# Mutating a nanobody against a bacterial two-component system response regulator

Target, the response regulator: MDIKRSLLIIDDEPSITKILEHFLKKDFNVIIKSDGSEGMLWLEEGNHADLIIADLHMPNLSGKEFLKVTKASNLYSEIPIIILSGSDESSERIQCLNLGADDFMVKPFNPMEVHAKINAILRRAKRYS

Starting nanobody, numbered sequentially along its chain: QLQLVETGGGLVKPGGSLRLSCVVSGFTDIVSRFAWVRQAPGKELEWVSDIIPGVDFTRYADSVKGRFTISTDNAKNTLYLQMSSLKPEDTAVYYCARGHAQGKHEYDYWGQGTQVTVSS

This is the structural model for those sequences.
Amino acid sequence: MDIKRSLLIIDDEPSITKILEHFLKKDFNVIIKSDGSEGMLWLEEGNHADLIIADLHMPNLSGKEFLKVTKASNLYSEIPIIILSGSDESSERIQCLNLGADDFMVKPFNPMEVHAKINAILRRAKRYS
Amino acid sequence: QLQLVETGGGLVKPGGSLRLSCVVSGFTDIVSRFAWVRQAPGKELEWVSDIIPGVDFTRYADSVKGRFTISTDNAKNTLYLQMSSLKPEDTAVYYCARGHAQGKHEYDYWGQGTQVTVSS
Repeated sequence: MDIKRSLLIIDDEPSITKILEHFLKKDFNVIIKSDGSEGMLWLEEGNHADLIIADLHMPNLSGKEFLKVTKASNLYSEIPIIILSGSDESSERIQCLNLGADDFMVKPFNPMEVHAKINAILRRAKRYS
Repeated sequence: QLQLVETGGGLVKPGGSLRLSCVVSGFTDIVSRFAWVRQAPGKELEWVSDIIPGVDFTRYADSVKGRFTISTDNAKNTLYLQMSSLKPEDTAVYYCARGHAQGKHEYDYWGQGTQVTVSS
């Protein structure tokens, strides 16, 4: 009997979050936050996420700032993070990966591909836990 | 590839109601946003409403809020626009259109349109 894994999704675009929730909620507990500060607060309140999906351009705490803060934390640095971006600029992708993102995906995305990437990342994390 | 066919237009008096239908056929490998877009005589295209089927997401233009309702019947692959409290300024050809759910008003498939005329 496996407990559903929890996904924290941070994006201020309602169509994006509704699409992700719709395609992921069967297999995951999905938590939606509309900006990086709300996402960070949710984690600081002691809530658990097995993986985070974060938009690169968010109000109040950008995706890069969110990466820096979480990856510098002893509490959160091991949580895998996928960055979503409306732009495929190579310098942005490289910088996010160097900051510790586990993947970088460009919008528009295929929700089934997102689902597959989440599973692949969580398999690797389980092997090294 | 998709095909979109609108039906249900006609002549109606002010204050009346109509329901437009758009039958969607064919195959697509993307999550779709479907829209109703209208064109009054001599005017530019005006977005009316959109929906992402199966996802809890709908939007309406201010000019139609409270009067029009967009919906889908996924078993019949049909998009609907329920129009009520119709006004002469609602007179237009109404098109259904498909785009990417993550897009805005970029539509790559269009129906032929159905005429709605609101006149006394």

None of these nanobodies was made or assayed; all structures and binding effects are computed predictions.

## G103I

The first design carried G103I in CDR3, and predicted binding was improved. The glycine had made no stable contact with the target, whereas isoleucine packed against target P108. A branched hydrocarbon suits the nonpolar proline ring, so the gain probably came from covering that surface. This design became the template, the best so far and the basis for further mutations.

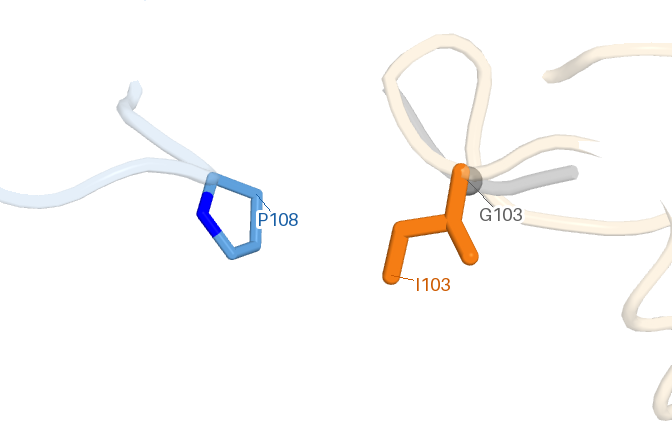
G103I beside target P108, with the old side chain in gray, the new one in orange and the target in blue. In every panel, a dashed line is a polar contact in that particular model; only those that persist from model to model count as bonds in the text.

## V55I+H100Y

V55I+H100Y reduced predicted binding. In CDR2, I55 kept valine's contact with target H22 but traded target K18 for I19. In CDR3, tyrosine lay against target P108, as histidine had. These contacts did not explain the loss, and the template was kept.

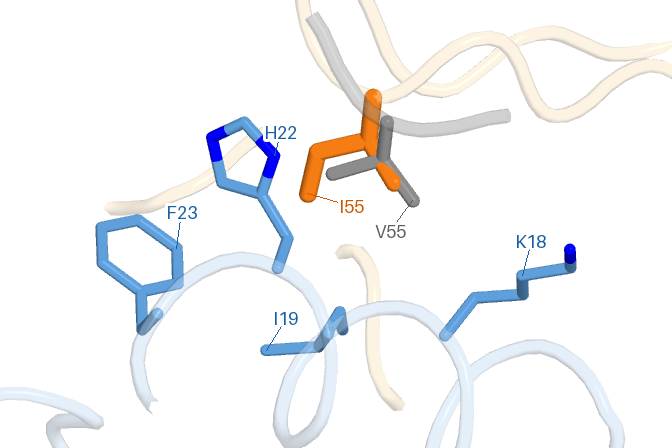
V55I with target K18, I19, H22 and F23.

## V31I+F57Y

A predicted gain followed V31I+F57Y. In CDR1, residue 31 shifted its contact from target F23 to P111, another nonpolar partner. In CDR2, Y57 preserved the ring packing against target P14 and S15 while adding a hydroxyl, which may suit this partly polar patch. Neither mutation was tried alone, and both entered the template.

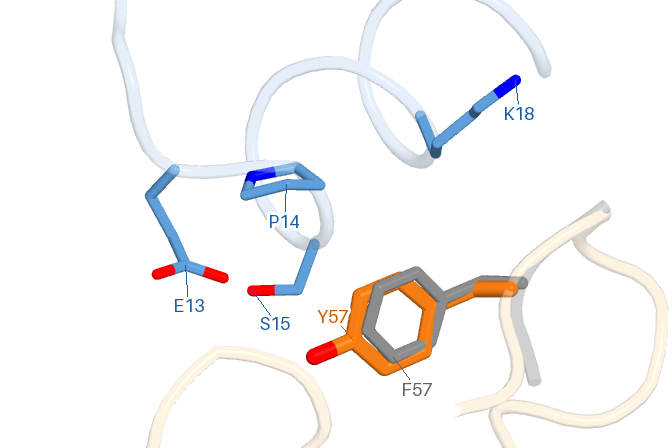
F57Y with target E13, P14, S15 and K18.

## Y57L+Q102M

With Y57L+Q102M, predicted binding was greatly reduced. L57 still touched target P14 and S15. In CDR3, Q102 had nestled against target I16, P108 and F109 while hydrogen bonding to the F109 backbone. Methionine kept that packing and reached target I19, but lacked the amide that made the bond. Binder D56 also lost its salt bridge to target K18. The missing polar contacts and aromatic ring could all have contributed, and neither mutation was retained.

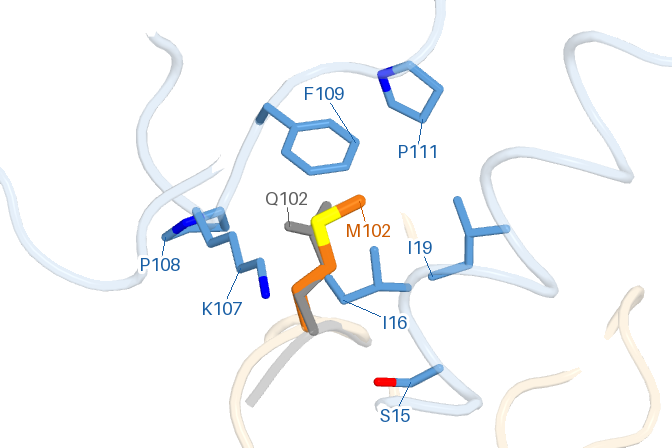
Q102M among target I16, I19, P108 and F109.

## Q102Y+I103L

Q102Y+I103L brought a large predicted loss and was discarded. In the template, both binder residues touched target P108, and Q102 bonded to the target backbone. The new design could not be placed reliably, so its contacts were unknown. A bulky ring may have fitted poorly where the slender glutamine had sat.

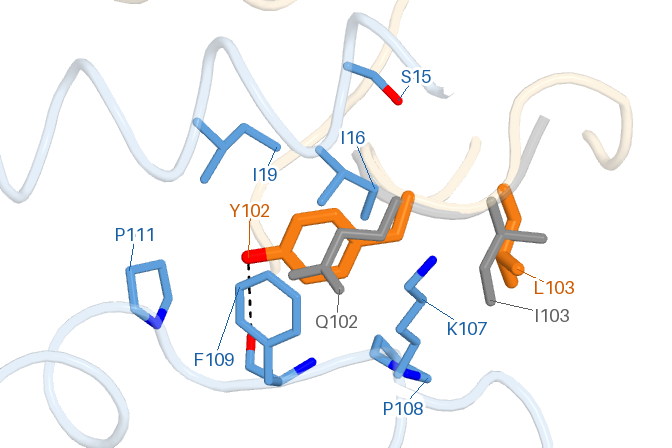
Q102Y+I103L near target I16, P108 and F109.

## I52L+Q102N

Predicted binding was also sharply reduced by I52L+Q102N. I52 in CDR2 had rested against target S15, but no dependable binding geometry emerged after the mutations. Asparagine keeps glutamine's amide on a chain one carbon shorter, so it may have fallen short of the target F109 backbone. The altered branching at binder position 52 could also have mattered. The template stayed as it was.

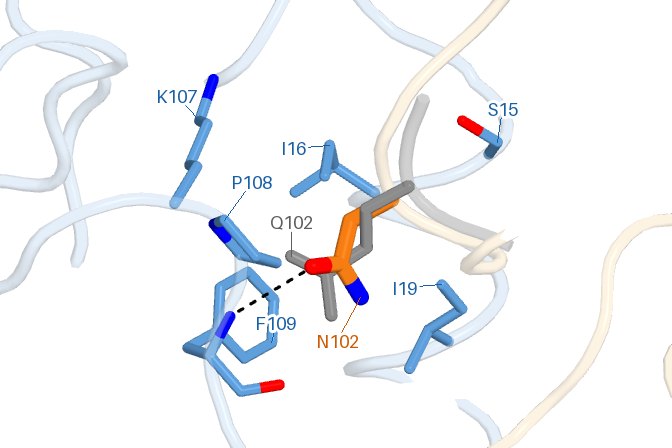
Q102N with target S15, I16, P108 and F109.

## I31M+H100W

The I31M+H100W design showed a predicted loss. Binder I31 had touched target P111, and binder H100 target P108, but neither replacement held a lasting contact. Flexible methionine and bulky tryptophan apparently matched these proline surfaces less well, despite being hydrophobic. Both were dropped.

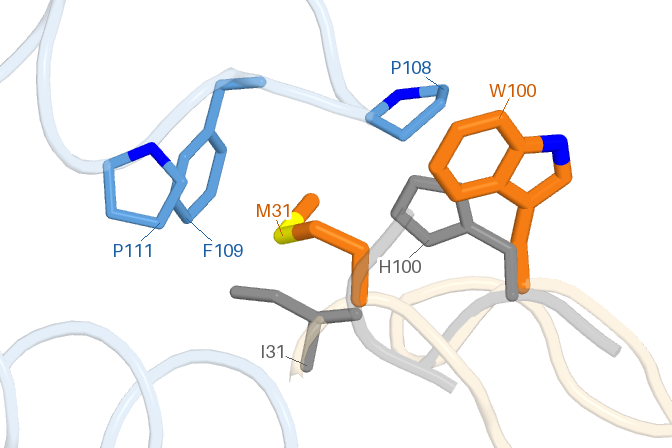
I31M+H100W near target P108, F109 and P111.

## H100I+Q102Y

H100I+Q102Y greatly reduced predicted binding and was set aside. It replaced two CDR3 residues that had met target P108, and the modelled complex was too uncertain to reveal new contacts. The mutation shared with Q102Y+I103L cast suspicion on the tyrosine, without clearing H100I.

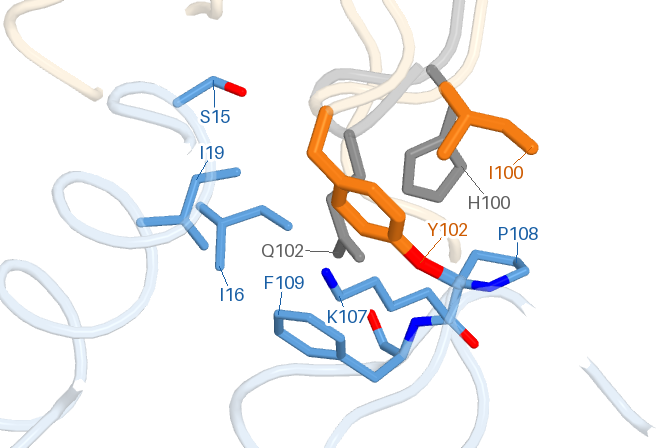
H100I+Q102Y near target I16, K107, P108 and F109.

## I31M+Q102Y

For I31M+Q102Y, the predicted loss was again large. No trustworthy arrangement showed what became of the packing on target P111 or around target F109. I31M had earlier been part of a milder loss, which suggested that replacing the hydrogen-bonding glutamine was the costlier change. The template was retained.

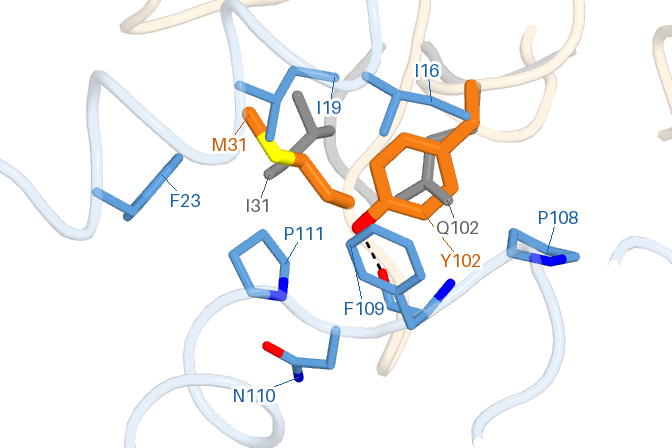
I31M+Q102Y with target I19, F23, F109 and P111.

## H100D+Q102L

Combining H100D+Q102L strongly reduced predicted binding. D100 lost histidine's contact with target P108, a poor partner for a charged carboxylate. L102 packed against target I16, I19, P108 and F109, but its side chain could not bond to the backbone. Binder K104 also gained packing against target E13. The added packing apparently did not repay what was lost, and the design went no further.

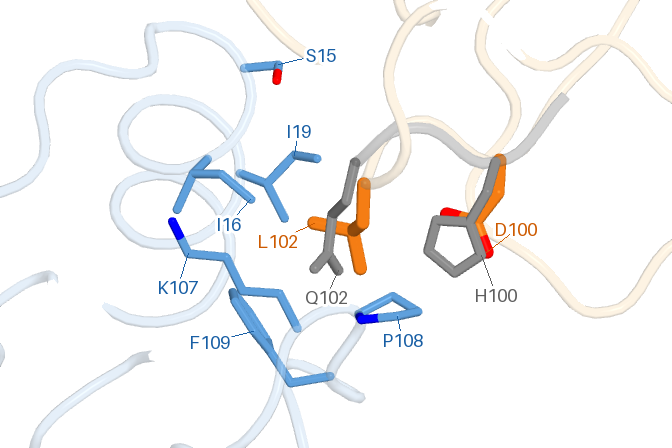
H100D+Q102L among target I16, I19, P108 and F109.

## G54F+K104R

Predicted binding was improved by G54F+K104R. In CDR2, G54 had made a backbone hydrogen bond to target H22; phenylalanine instead packed against target H22 and F23, whose rings suit an aromatic partner. In CDR3, arginine maintained lysine's salt bridge to target E13.

Other contacts shifted too. Binder I31 left target P111 and joined binder V55 against target I19, while target K18 gained packing from binder Y57 and lost its salt bridge to binder D56. This design became the template.

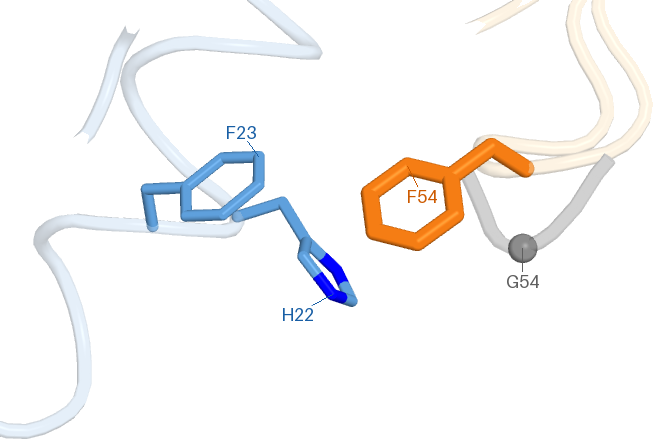
G54F beside target H22 and F23.

## R104Y

On its own, R104Y produced a predicted loss. Tyrosine gave up the salt bridge to target E13 for a hydrogen bond to target S15. A neutral polar contact seemed an inadequate substitute for pairing opposite charges, so arginine stayed.

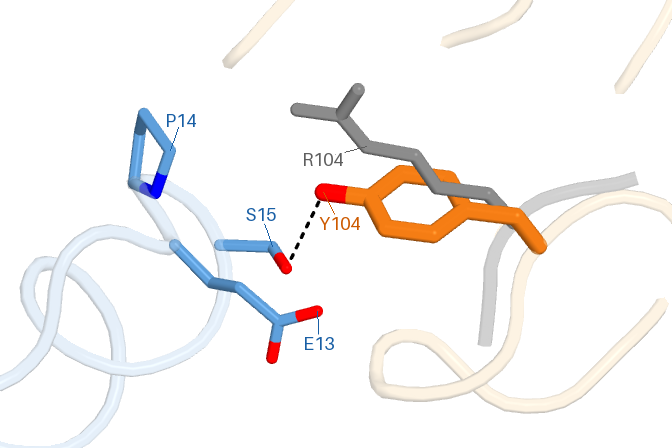
R104Y with target E13, P14 and S15.

## R33H+Q102L

A large predicted loss accompanied R33H+Q102L. In the template, R33 in CDR1 hydrogen bonded to target S15, and binder Q102 to the target F109 backbone. The mutant had no reliable modelled position, but histidine's shorter reach and leucine's lack of a polar group plausibly disrupted both bonds. Neither mutation was carried forward.

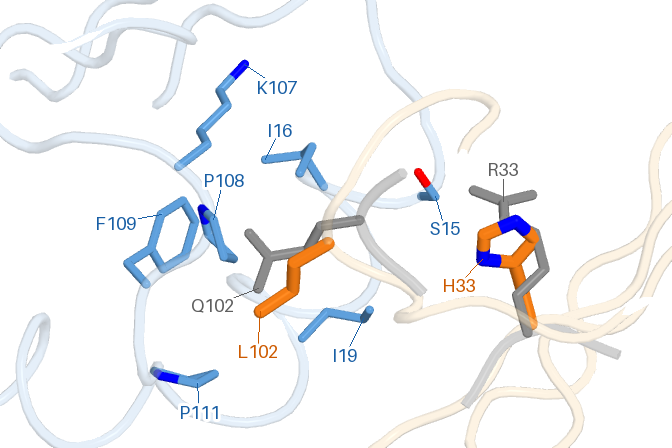
R33H+Q102L near target S15, I16, P108 and F109.

## R104K

The reversion R104K left predicted binding essentially unchanged. Lysine formed the same salt bridge to target E13, suggesting that either positive side chain would serve. It also pointed to G54F as the source of the gain from G54F+K104R. The template kept R104.

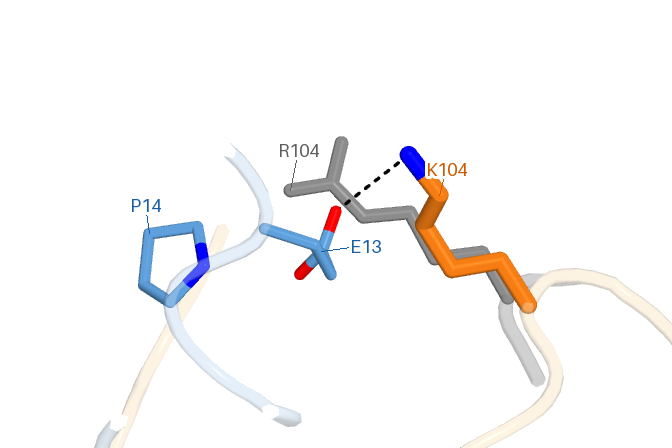
R104K beside target E13 and P14.

## Y57L+Q102M on the updated template

Applied to the template containing F54 and R104, Y57L+Q102M reduced predicted binding, though less severely than before. L57 retained tyrosine's contacts with target P14, S15 and K18. M102 added target I19 and P111 to glutamine's packing partners, but again lacked the bond to target F109. Broader nonpolar contact apparently could not offset losing that bond, the tyrosine ring or both, and the template stood.

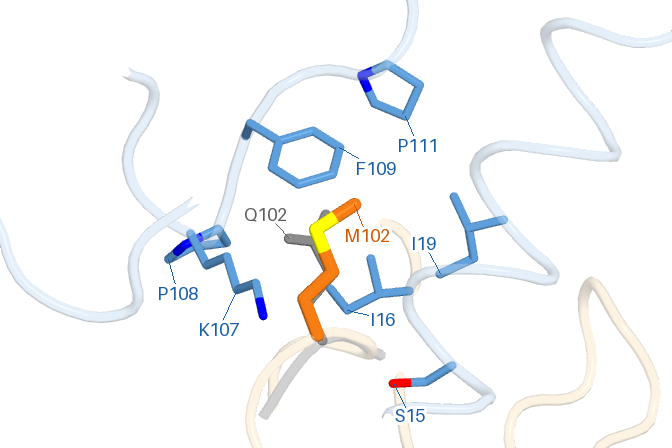
Q102M with target I16, I19, P108, F109 and P111.

## G103I+V31I+F57Y+G54F+K104R

The best design overall combined these five mutations. Its predicted binding was greatly improved over the starting nanobody, although confidence in the modelled interface was only moderate.

Final sequence: QLQLVETGGGLVKPGGSLRLSCVVSGFTDIISRFAWVRQAPGKELEWVSDIIPFVDYTRYADSVKGRFTISTDNAKNTLYLQMSSLKPEDTAVYYCARGHAQIRHEYDYWGQGTQVTVSS

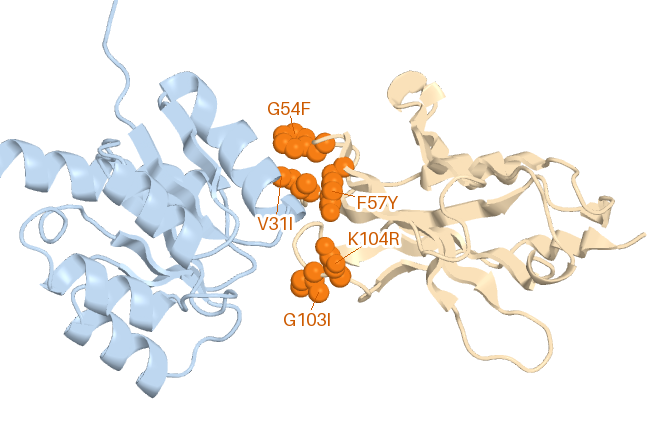
The final complex, with the target in pale blue, the binder in pale orange and the side chains that differ from the start as orange spheres.

## What this target wants from a binder

In CDR3, the predictions favored glutamine at 102, packed against target I16, P108 and F109 and bonded to the F109 backbone. Every design that replaced it lost predicted binding, although each also carried another mutation. Alongside it, they favored isoleucine at 103 to cover target P108, and lysine or arginine at 104 to pair with target E13.

Along the target helix, the predictions favored an aromatic ring at binder position 54, against target H22 and F23. Binder I31 and Y57 were favored as a pair, the first ending up against target I19 and F23, the second against target P14, S15 and K18. Binder I52 and V55 supplied further aliphatic packing, and binder R33 a hydrogen bond to target S15.

The predictions argued against shortening Q102, exchanging its amide for a hydrophobic or aromatic group, or removing the positive charge at binder position 104. Paired mutations that replaced binder H100 also fared poorly, though it was not among the final contacts. Added hydrophobic bulk was most clearly favored where a binder glycine had left nearby target rings available for packing.